# Changing a minibinder against an SCF ubiquitin ligase subunit

The target is a subunit of the SCF E3 ubiquitin ligase complex.

Target sequence: MVLLTTSDNEQFNADREVVERSVLIKNMLEDVGESDQAIPLPNVSSAVLKKVLEYCEHHRGEPLPSADAEQNQDETRKRTTDISEWDQKFISVDQEMLFEIILAANYLDIKSLLDVGCKTVANMIKGKTPEEIRKLFNIVNDFTPEEEAQIKKENEWAEDR

Starting binder: MDKKVVLIFALIELLKEMDDGGDEEIQYLIDKLEEVLKTGDEKELSKLIDEVDEFVKRKERNQ

The two are predicted to dock like this:
């Protein structure tokens, strides 16, 4: 059993096999060996971790699909129907939770979960116009002050012409 | 933090679903999206949204 502490200071006790589907957690457990200390997950809330553990529990013992993503096997056959019926129901959550699950899967390095989430979002944006996509993801000129300074230099060059 | 990262991941996934085997335009677009992920250049991300949309429309017409 492995003890996890969330960003909102809740503790979870989970089977090692389940949580080692996270490459991040697996590497941490290999580094510390026999430790009873909780693994801190400062970027994952308890609500999101519950969903992540539910996913990892369902997929307990399955081969890690990250190797498949890099090896370019028969992708043509899988790309339209890769998300299982269980995975589809699991990821049928509100948009805020969906985005949090994707960010958590990336942080925890859970490739199969990241893939399920990203396919779901890709399906959400199919058929939308570029402006609808920009609005959905709040794409504006919202740069850091340093980035704004860089863009102003480029724009000043264009305007001076 | 966030929505921009999720969008980049989703656009990459969309492009990979359309890749029949080593499409150089798809790989170019994925490379640009990965570059934006590192730089955070929102103007470039906005341009890439249009470029991916144009690519998708061309692919659908060629089917």
């Amino acid at each position: 059993m492995v003890l996890l502490t969330t960003s909102d200071n809740e503790q979870f006790n989970a089977d090692r096999e389940v949580v080692e589907r996270s490459v991040l957690i697996k590497n941490m457990l290999e580094d510390v060996g026999e430790s009873d200390q909780a693994i801190p997950l400062p970027n994952v809330s308890s609500a999101v971790l519950k969903k992540v553990l539910e996913y990892c529990e369902h997929h307990r013992g399955e081969p890690l699909p990250s190797a498949d993503a890099e090896q370019n096997q028969d992708e043509t056959r899988k790309r339209t129907t890769d998300i299982s019926e269980w995975d589809q129901k699991f990821i049928s959550v509100d948009q805020e939770m969906l985005f949090e699950i994707i960010l958590a899967a990336n942080y925890l390095d859970i490739k199969s979960l990241l893939d399920v989430g990203c396919k779901t979002v890709a399906n959400m944006i199919k058929g939308k116009t570029p402006e609808e996509i920009r609005k959905l993801f709040n794409i504006v000129n919202d740069f850091t002050p340093e980035e704004e300074a860089q863009i102003k230099k480029e724009n000043e060059w264009a305007e001076d012409r | 933090m966030d929505k921009k990262v999720v969008l980049i991941f989703a656009l990459i996934e969309l492009l990979k679903e359309m890749d029949d085997g080593g499409d150089e335009e798809i790989q170019y677009l994925i490379d640009k999206l990965e570059e934006v992920l590192k730089t955070g250049d929102e103007k470039e991300l906005s341009k890439l949204i249009d470029e991916v949309d144009e690519f998708v429309k061309r692919k659908e017409r060629n089917q």

All structures and effects here come from computation, not from experiment.

## Binder helices 1 and 3

Binder Phe9 packs against target Asn106, Leu114 and Cys118, while binder Leu45 grazes target Ile139. Do F9N and L45P weaken or strengthen predicted binding?

Prediction: They weaken it greatly. Asn9 keeps only target Cys118, and Pro45 has no steady contact. Lost hydrophobic packing and a proline disrupting helix 3 could both contribute.

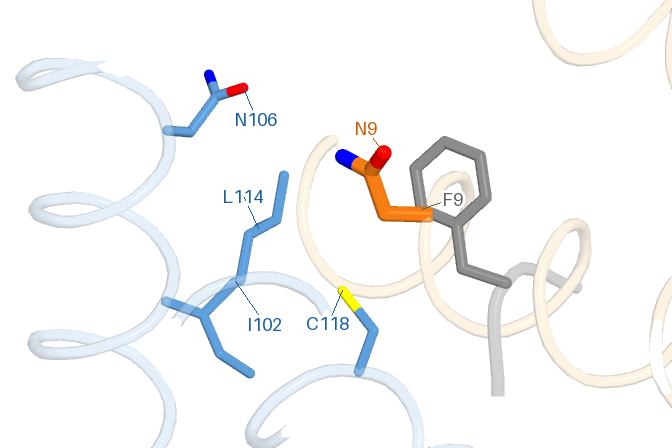
F9N near target Asn106, Leu114 and Cys118, with the old side chain gray, the new one orange and target residues blue. Only one of the repeated predictions is pictured each time, with dashes for its possible hydrogen bonds; the description keeps to bonds found in a majority of the models.

Binder Lys43 rests on target Phe143, and binder Ser46 hydrogen-bonds to target Arg134. Had the parent, still the starting design, carried F9M, K43R and S46N, would it be expected to hold more firmly?

Prediction: No, about as firmly. Met9 loses target Cys118, Arg43 adds salt bridges to target Asp142 and Glu147, and Asn46 reaches target Val140 and Phe143. Gains and losses may cancel, and the parent stays.

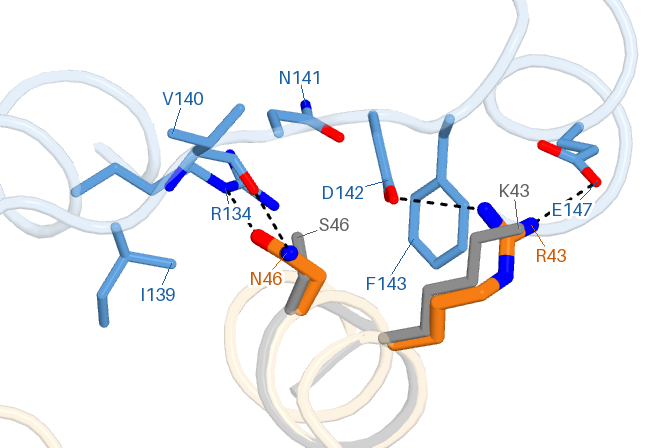
S46N and K43R near target Arg134, Asp142, Phe143 and Glu147, with the old binder overlaid on the new pose.

Binder Lys3 touches target Phe99 and Phe137. Binder Leu7 meets target Ile133, Phe137 and Ile139, while binder Glu42 touches Ile139 and hydrogen-bonds to the target's Val140 backbone. Does the K3Y, L7A, E42V variant lose predicted affinity?

Prediction: No, it gains affinity and becomes the parent. Tyr3 adds packing on target Leu103 and a hydrogen bond to target Glu100. Ala7 keeps only Phe137, and Val42 barely reaches the target. An aromatic ring plausibly suits this hydrophobic patch, but no change is isolated.

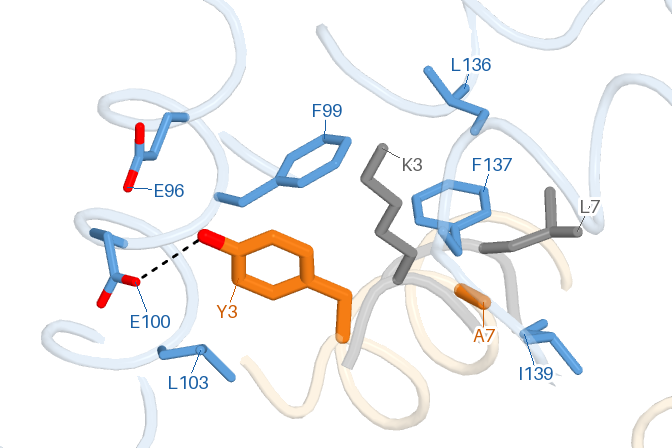
K3Y and L7A beside target Phe99, Glu100, Leu103 and Phe137.

Binder Glu17 forms a salt bridge with target Lys126, and binder Ser46 still bonds to target Arg134. Are E17Q and S46N tolerated without loss of predicted affinity?

Prediction: Yes, affinity even improves, making this the new parent. Gln17 hydrogen-bonds to Lys126. Asn46 keeps Arg134, bonds to target Asp142 and the Val140 backbone, and packs on target Phe143. Its amide seems suited to this loop, though S46N brought no net gain with its earlier partners.

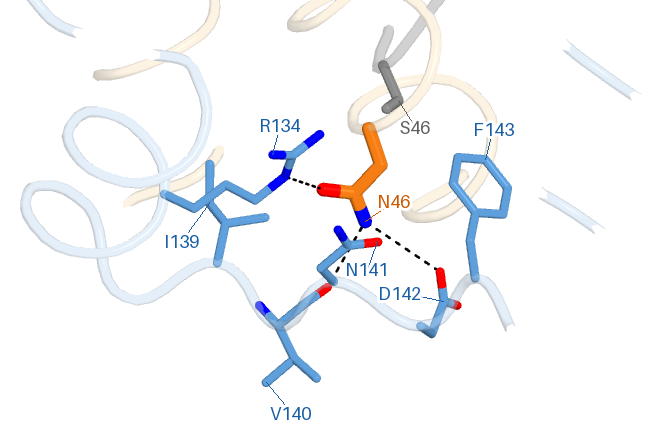
S46N among target Arg134, Val140, Asp142 and Phe143.

## The hydrophobic patch and its rim

Binder Phe9 now also touches target Ile102, while binder Leu37 and Glu54 lack steady contacts. Do F9M, L37Q and E54A weaken or strengthen predicted binding?

Prediction: Neither; it holds steady, and the parent stays. Met9 retains target Asn106 and Cys118, and Gln37 and Ala54 only skim the target. A flexible hydrophobic chain apparently can replace the ring.

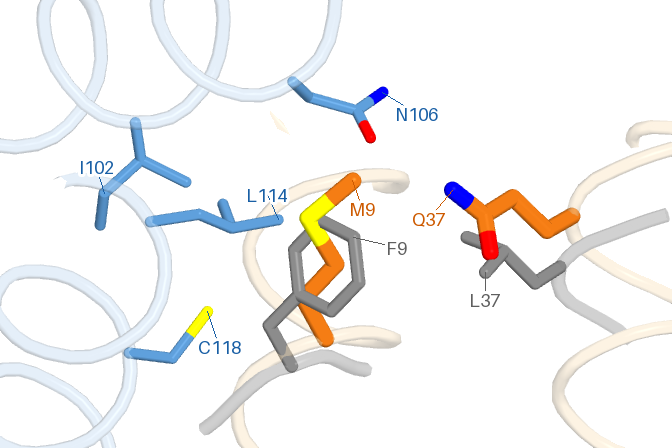
F9M and L37Q near target Ile102, Asn106, Leu114 and Cys118.

Binder Asn46 bonds to target Arg134, Val140 and Asp142, and binder Asp53 lies against target Pro130. With N46R and D53P, would the binder be expected to hold more firmly?

Prediction: No, less firmly. Arg46 keeps only packing on target Phe143, and Pro53 touches target Ile133. The lost hydrogen bonds, a proline in helix 3, or both may be responsible.

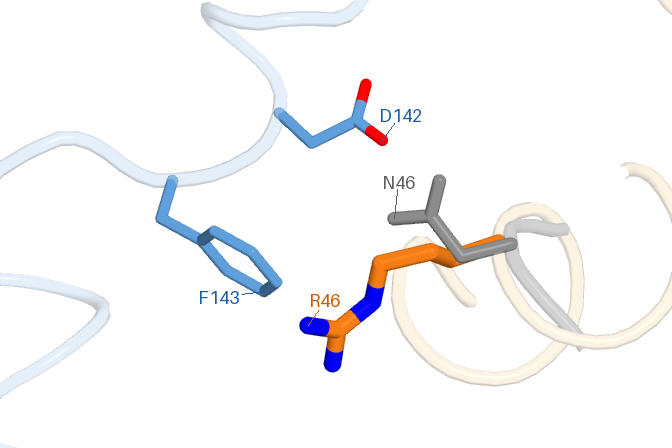
N46R beside target Asp142 and Phe143, with the old binder overlaid on the new pose.

Binder Leu14 packs against target Ile125 and Lys126, while binder Glu54 has no steady partner. Does the L14F, E54A variant lose predicted affinity?

Prediction: No, affinity is preserved, and the parent stays. Phe14 keeps both partners and Ala54 meets target Asn155, but binder Gln17 loses its hydrogen bond. The larger ring seems to fit without adding much.

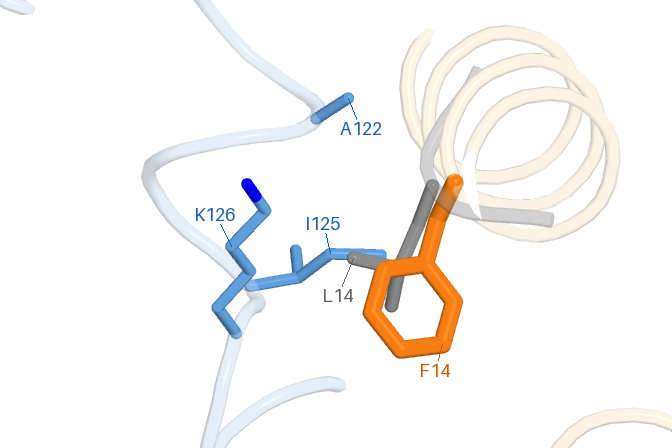
L14F beside target Ala122, Ile125 and Lys126.

Binder Tyr3 packs on target Phe99, Leu103 and Phe137 and bonds to target Glu100; binder Lys16 has no steady contact. Are Y3F and K16R tolerated without loss of predicted affinity?

Prediction: Yes, affinity is essentially unchanged, and the parent stays. Phe3 keeps the packing without the hydrogen bond, and Arg16 finds no partner. The ring probably matters more than the hydroxyl.

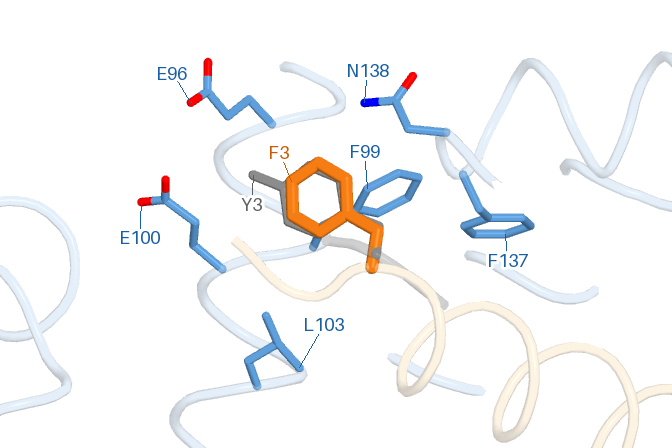
Y3F among target Phe99, Glu100, Leu103 and Phe137.

## Around the target's Phe137 to Phe143

Binder Ala7, Leu45 and Lys47 touch target Phe137, Ile139 and Phe143, respectively. Do A7V, L45A and K47I weaken or strengthen predicted binding?

Prediction: They weaken it sharply. Val7 adds Ile139, Ala45 loses it, and Ile47 keeps Phe143. Both designs replacing Leu45 fare far worse, suggesting it supports the interface or the binder's fold, though neither isolates it.

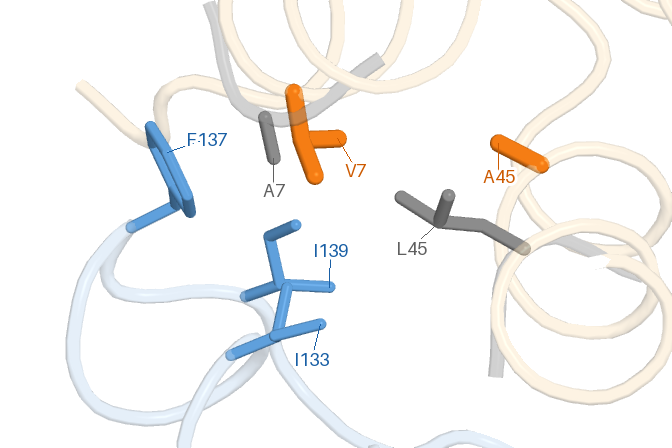
A7V and L45A near target Ile133, Phe137 and Ile139.

Binder Met1 brushes target Glu100 and Asn138, binder Val42 brushes target Val140 and Asp142, and binder Glu51 has no steady contact. Had the parent carried M1Y, V42A and E51P, would it be expected to hold more firmly?

Prediction: No, far less firmly. Tyr1 packs on Glu100, Ala42 and Pro51 lack steady contacts, and binder Asn46 loses its bond to Asp142. These modest shifts hardly explain the drop; proline may distort helix 3.

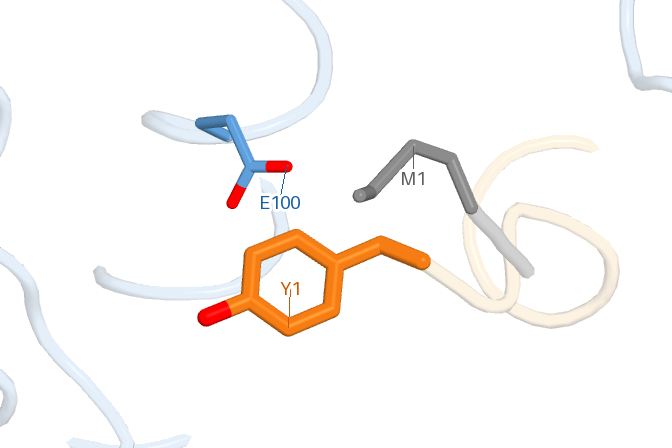
M1Y beside target Glu100.

Binder Phe9 covers target Ile102, Asn106, Leu114 and Cys118, and binder Val42 makes only glancing contact. Binder Lys43 touches target Asp142 and Phe143 and pairs with target Glu147. Does the F9L, V42I, K43R variant lose predicted affinity?

Prediction: No, affinity is preserved, and the parent stays. Leu9 keeps Asn106 and Cys118, and Ile42 packs on target Ile139. Arg43 gains a salt bridge to Asp142 as binder Asn46 loses its bond there, perhaps an even trade.

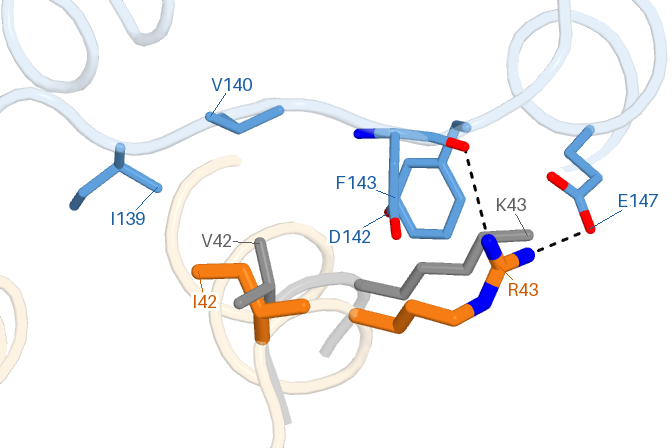
K43R and V42I near target Ile139, Asp142, Phe143 and Glu147.

Binder Val6 nestles among target Phe99, Ile102, Leu103, Val121 and Phe137; binder Asp19 and Glu51 lack steady contacts. Are V6L, D19A and E51N tolerated without loss of predicted affinity?

Prediction: No, affinity is lost. Leu6 misses Val121, and binder Tyr3 loses target Glu100 and Leu103. Leucine's shape may fit this pocket poorly, although Ala19 and Asn51, still out of contact, could act indirectly.

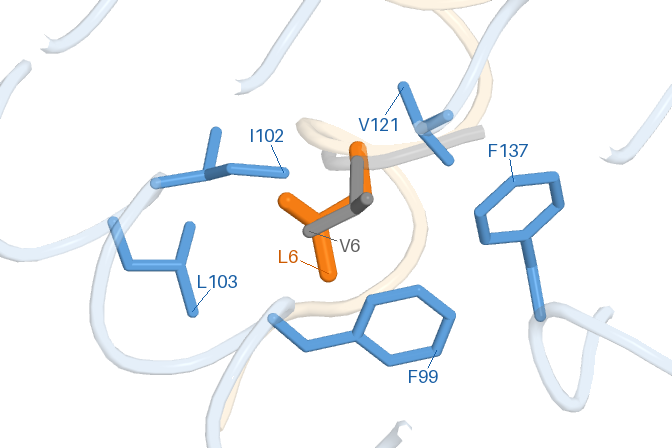
V6L among target Phe99, Ile102, Leu103, Val121 and Phe137.

## Charged edges and neighboring pockets

Binder Glu13 packs on target Cys118, Lys119 and Ala122, near the like-charged target Asp115. Binder Ala7 touches target Phe137, and binder Lys43 pairs with target Glu147. Do A7M, E13K and K43H weaken or strengthen predicted binding?

Prediction: They weaken it. Lys13 forms a salt bridge with Asp115, and Met7 adds target Ile133 and Ile139. His43 bonds to target Asp142 but loses Glu147 and Phe143, and binder Gln17 loses its bond. These losses may outweigh the gains.

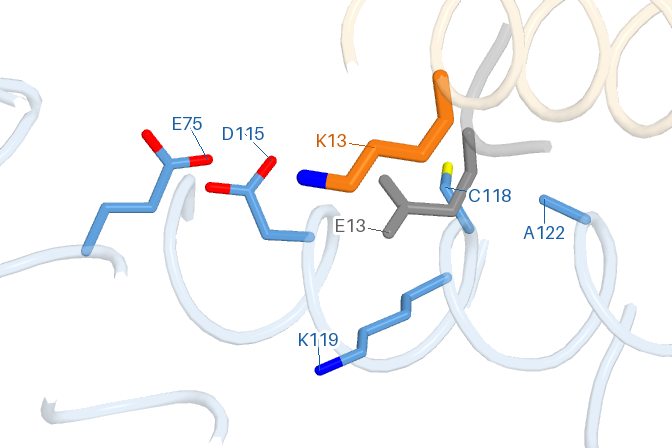
E13K near target Asp115, Cys118, Lys119 and Ala122.

Binder Lys47 lies on target Phe143, and binder Glu54 has no steady partner. With K47R and E54A, would the binder be expected to hold more firmly?

Prediction: No, about as firmly, so the parent stays. Arg47 only grazes target Phe143 and Ile151, and Ala54 has no steady contact. Both positions seem peripheral.

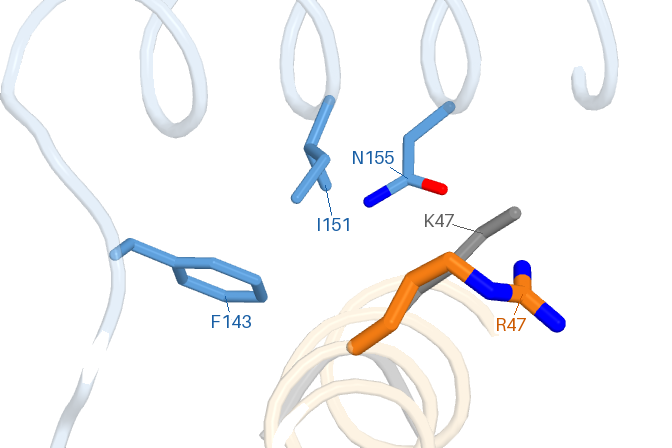
K47R near target Phe143, Ile151 and Asn155.

Binder Val6 fills the pocket between target Phe99 and Val121, binder Lys16 lacks a partner, and binder Lys43 meets target Asp142, Phe143 and Glu147. Does the V6I, K16N, K43H variant lose predicted affinity?

Prediction: No, affinity is preserved, and the parent stays. Ile6 keeps all of valine's partners, Asn16 finds none, and His43 now bonds to both acids while touching Phe143. Binder Tyr3 again loses target Glu100 and Leu103, so that loss alone probably does not explain the V6L design.

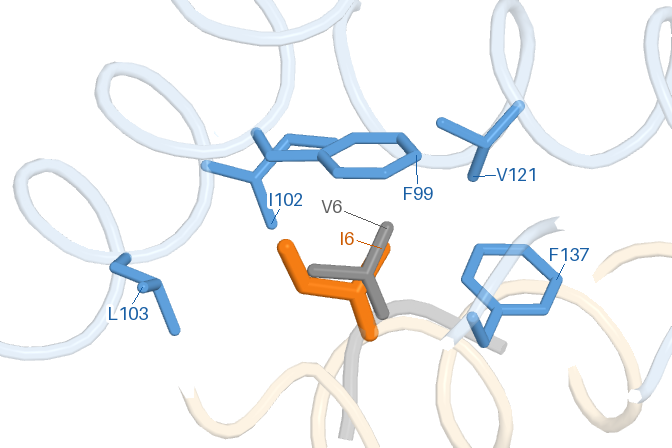
V6I among target Phe99, Ile102, Leu103, Val121 and Phe137.

Binder Phe9 spans target Ile102, Asn106, Leu114 and Cys118, and binder Lys43 pairs with target Glu147. Are F9L and K43R tolerated without loss of predicted affinity?

Prediction: Yes, affinity is essentially unchanged. Leu9 keeps only Asn106, and Arg43 bridges target Asp142 and Glu147, while binder Asn46 loses Asp142. Arginine may again be competing with Asn46 for that acid.

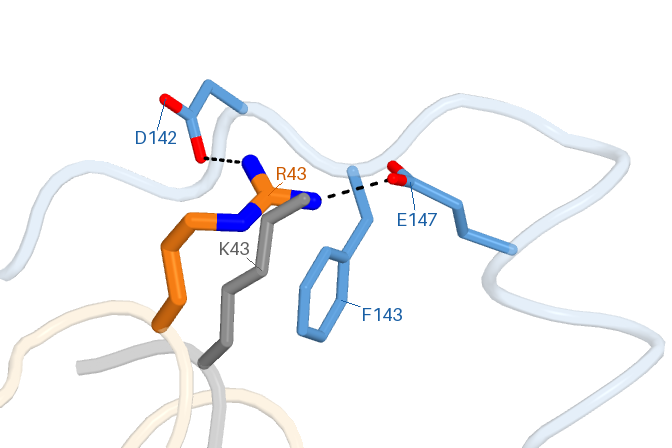
K43R beside target Asp142, Phe143 and Glu147.

## The interface as a whole

The parent carrying K3Y, L7A, E17Q, E42V and S46N is the best design overall, with a confidently modelled interface and better predicted binding than the start.

Final binder: MDYKVVAIFALIELLKQMDDGGDEEIQYLIDKLEEVLKTGDVKELNKLIDEVDEFVKRKERNQ

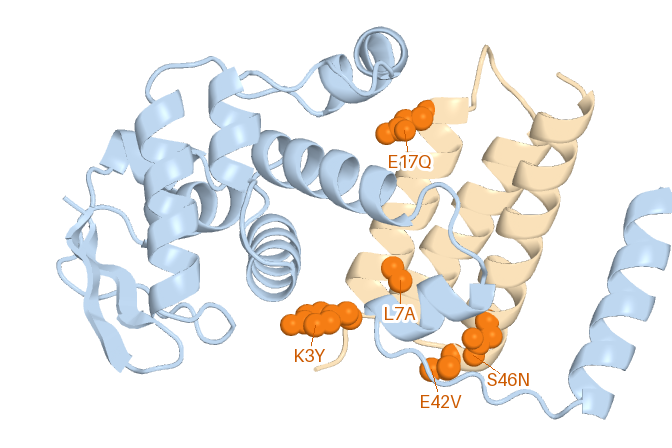
The final complex, with the target pale blue, the binder pale orange and changed side chains as orange spheres.

The predictions favor covering the target's hydrophobic patch around Phe99, Leu103, Val121 and Phe137 with an aromatic ring at binder position 3 and a beta-branched Val or Ile at 6. Ala works at 7, where designs with Val or Met fare worse, though other changes accompany them. Binder position 9 accepts Phe, Met or Leu, and 14 accepts Leu or Phe.

On binder helix 3, the predictions favor Leu45 against target Ile139, Asn46 bonding to target Arg134 and the nearby loop, and Lys or Arg at 43 facing target Glu147. Binder Asp50 also pairs with Arg134, but is never varied.

They disfavor proline in helix 3 and designs that give up Leu45 or Asn46's hydrogen bonds. Extra salt bridges bring no dependable predicted gain. Because changes always come in groups, each preference remains an inference.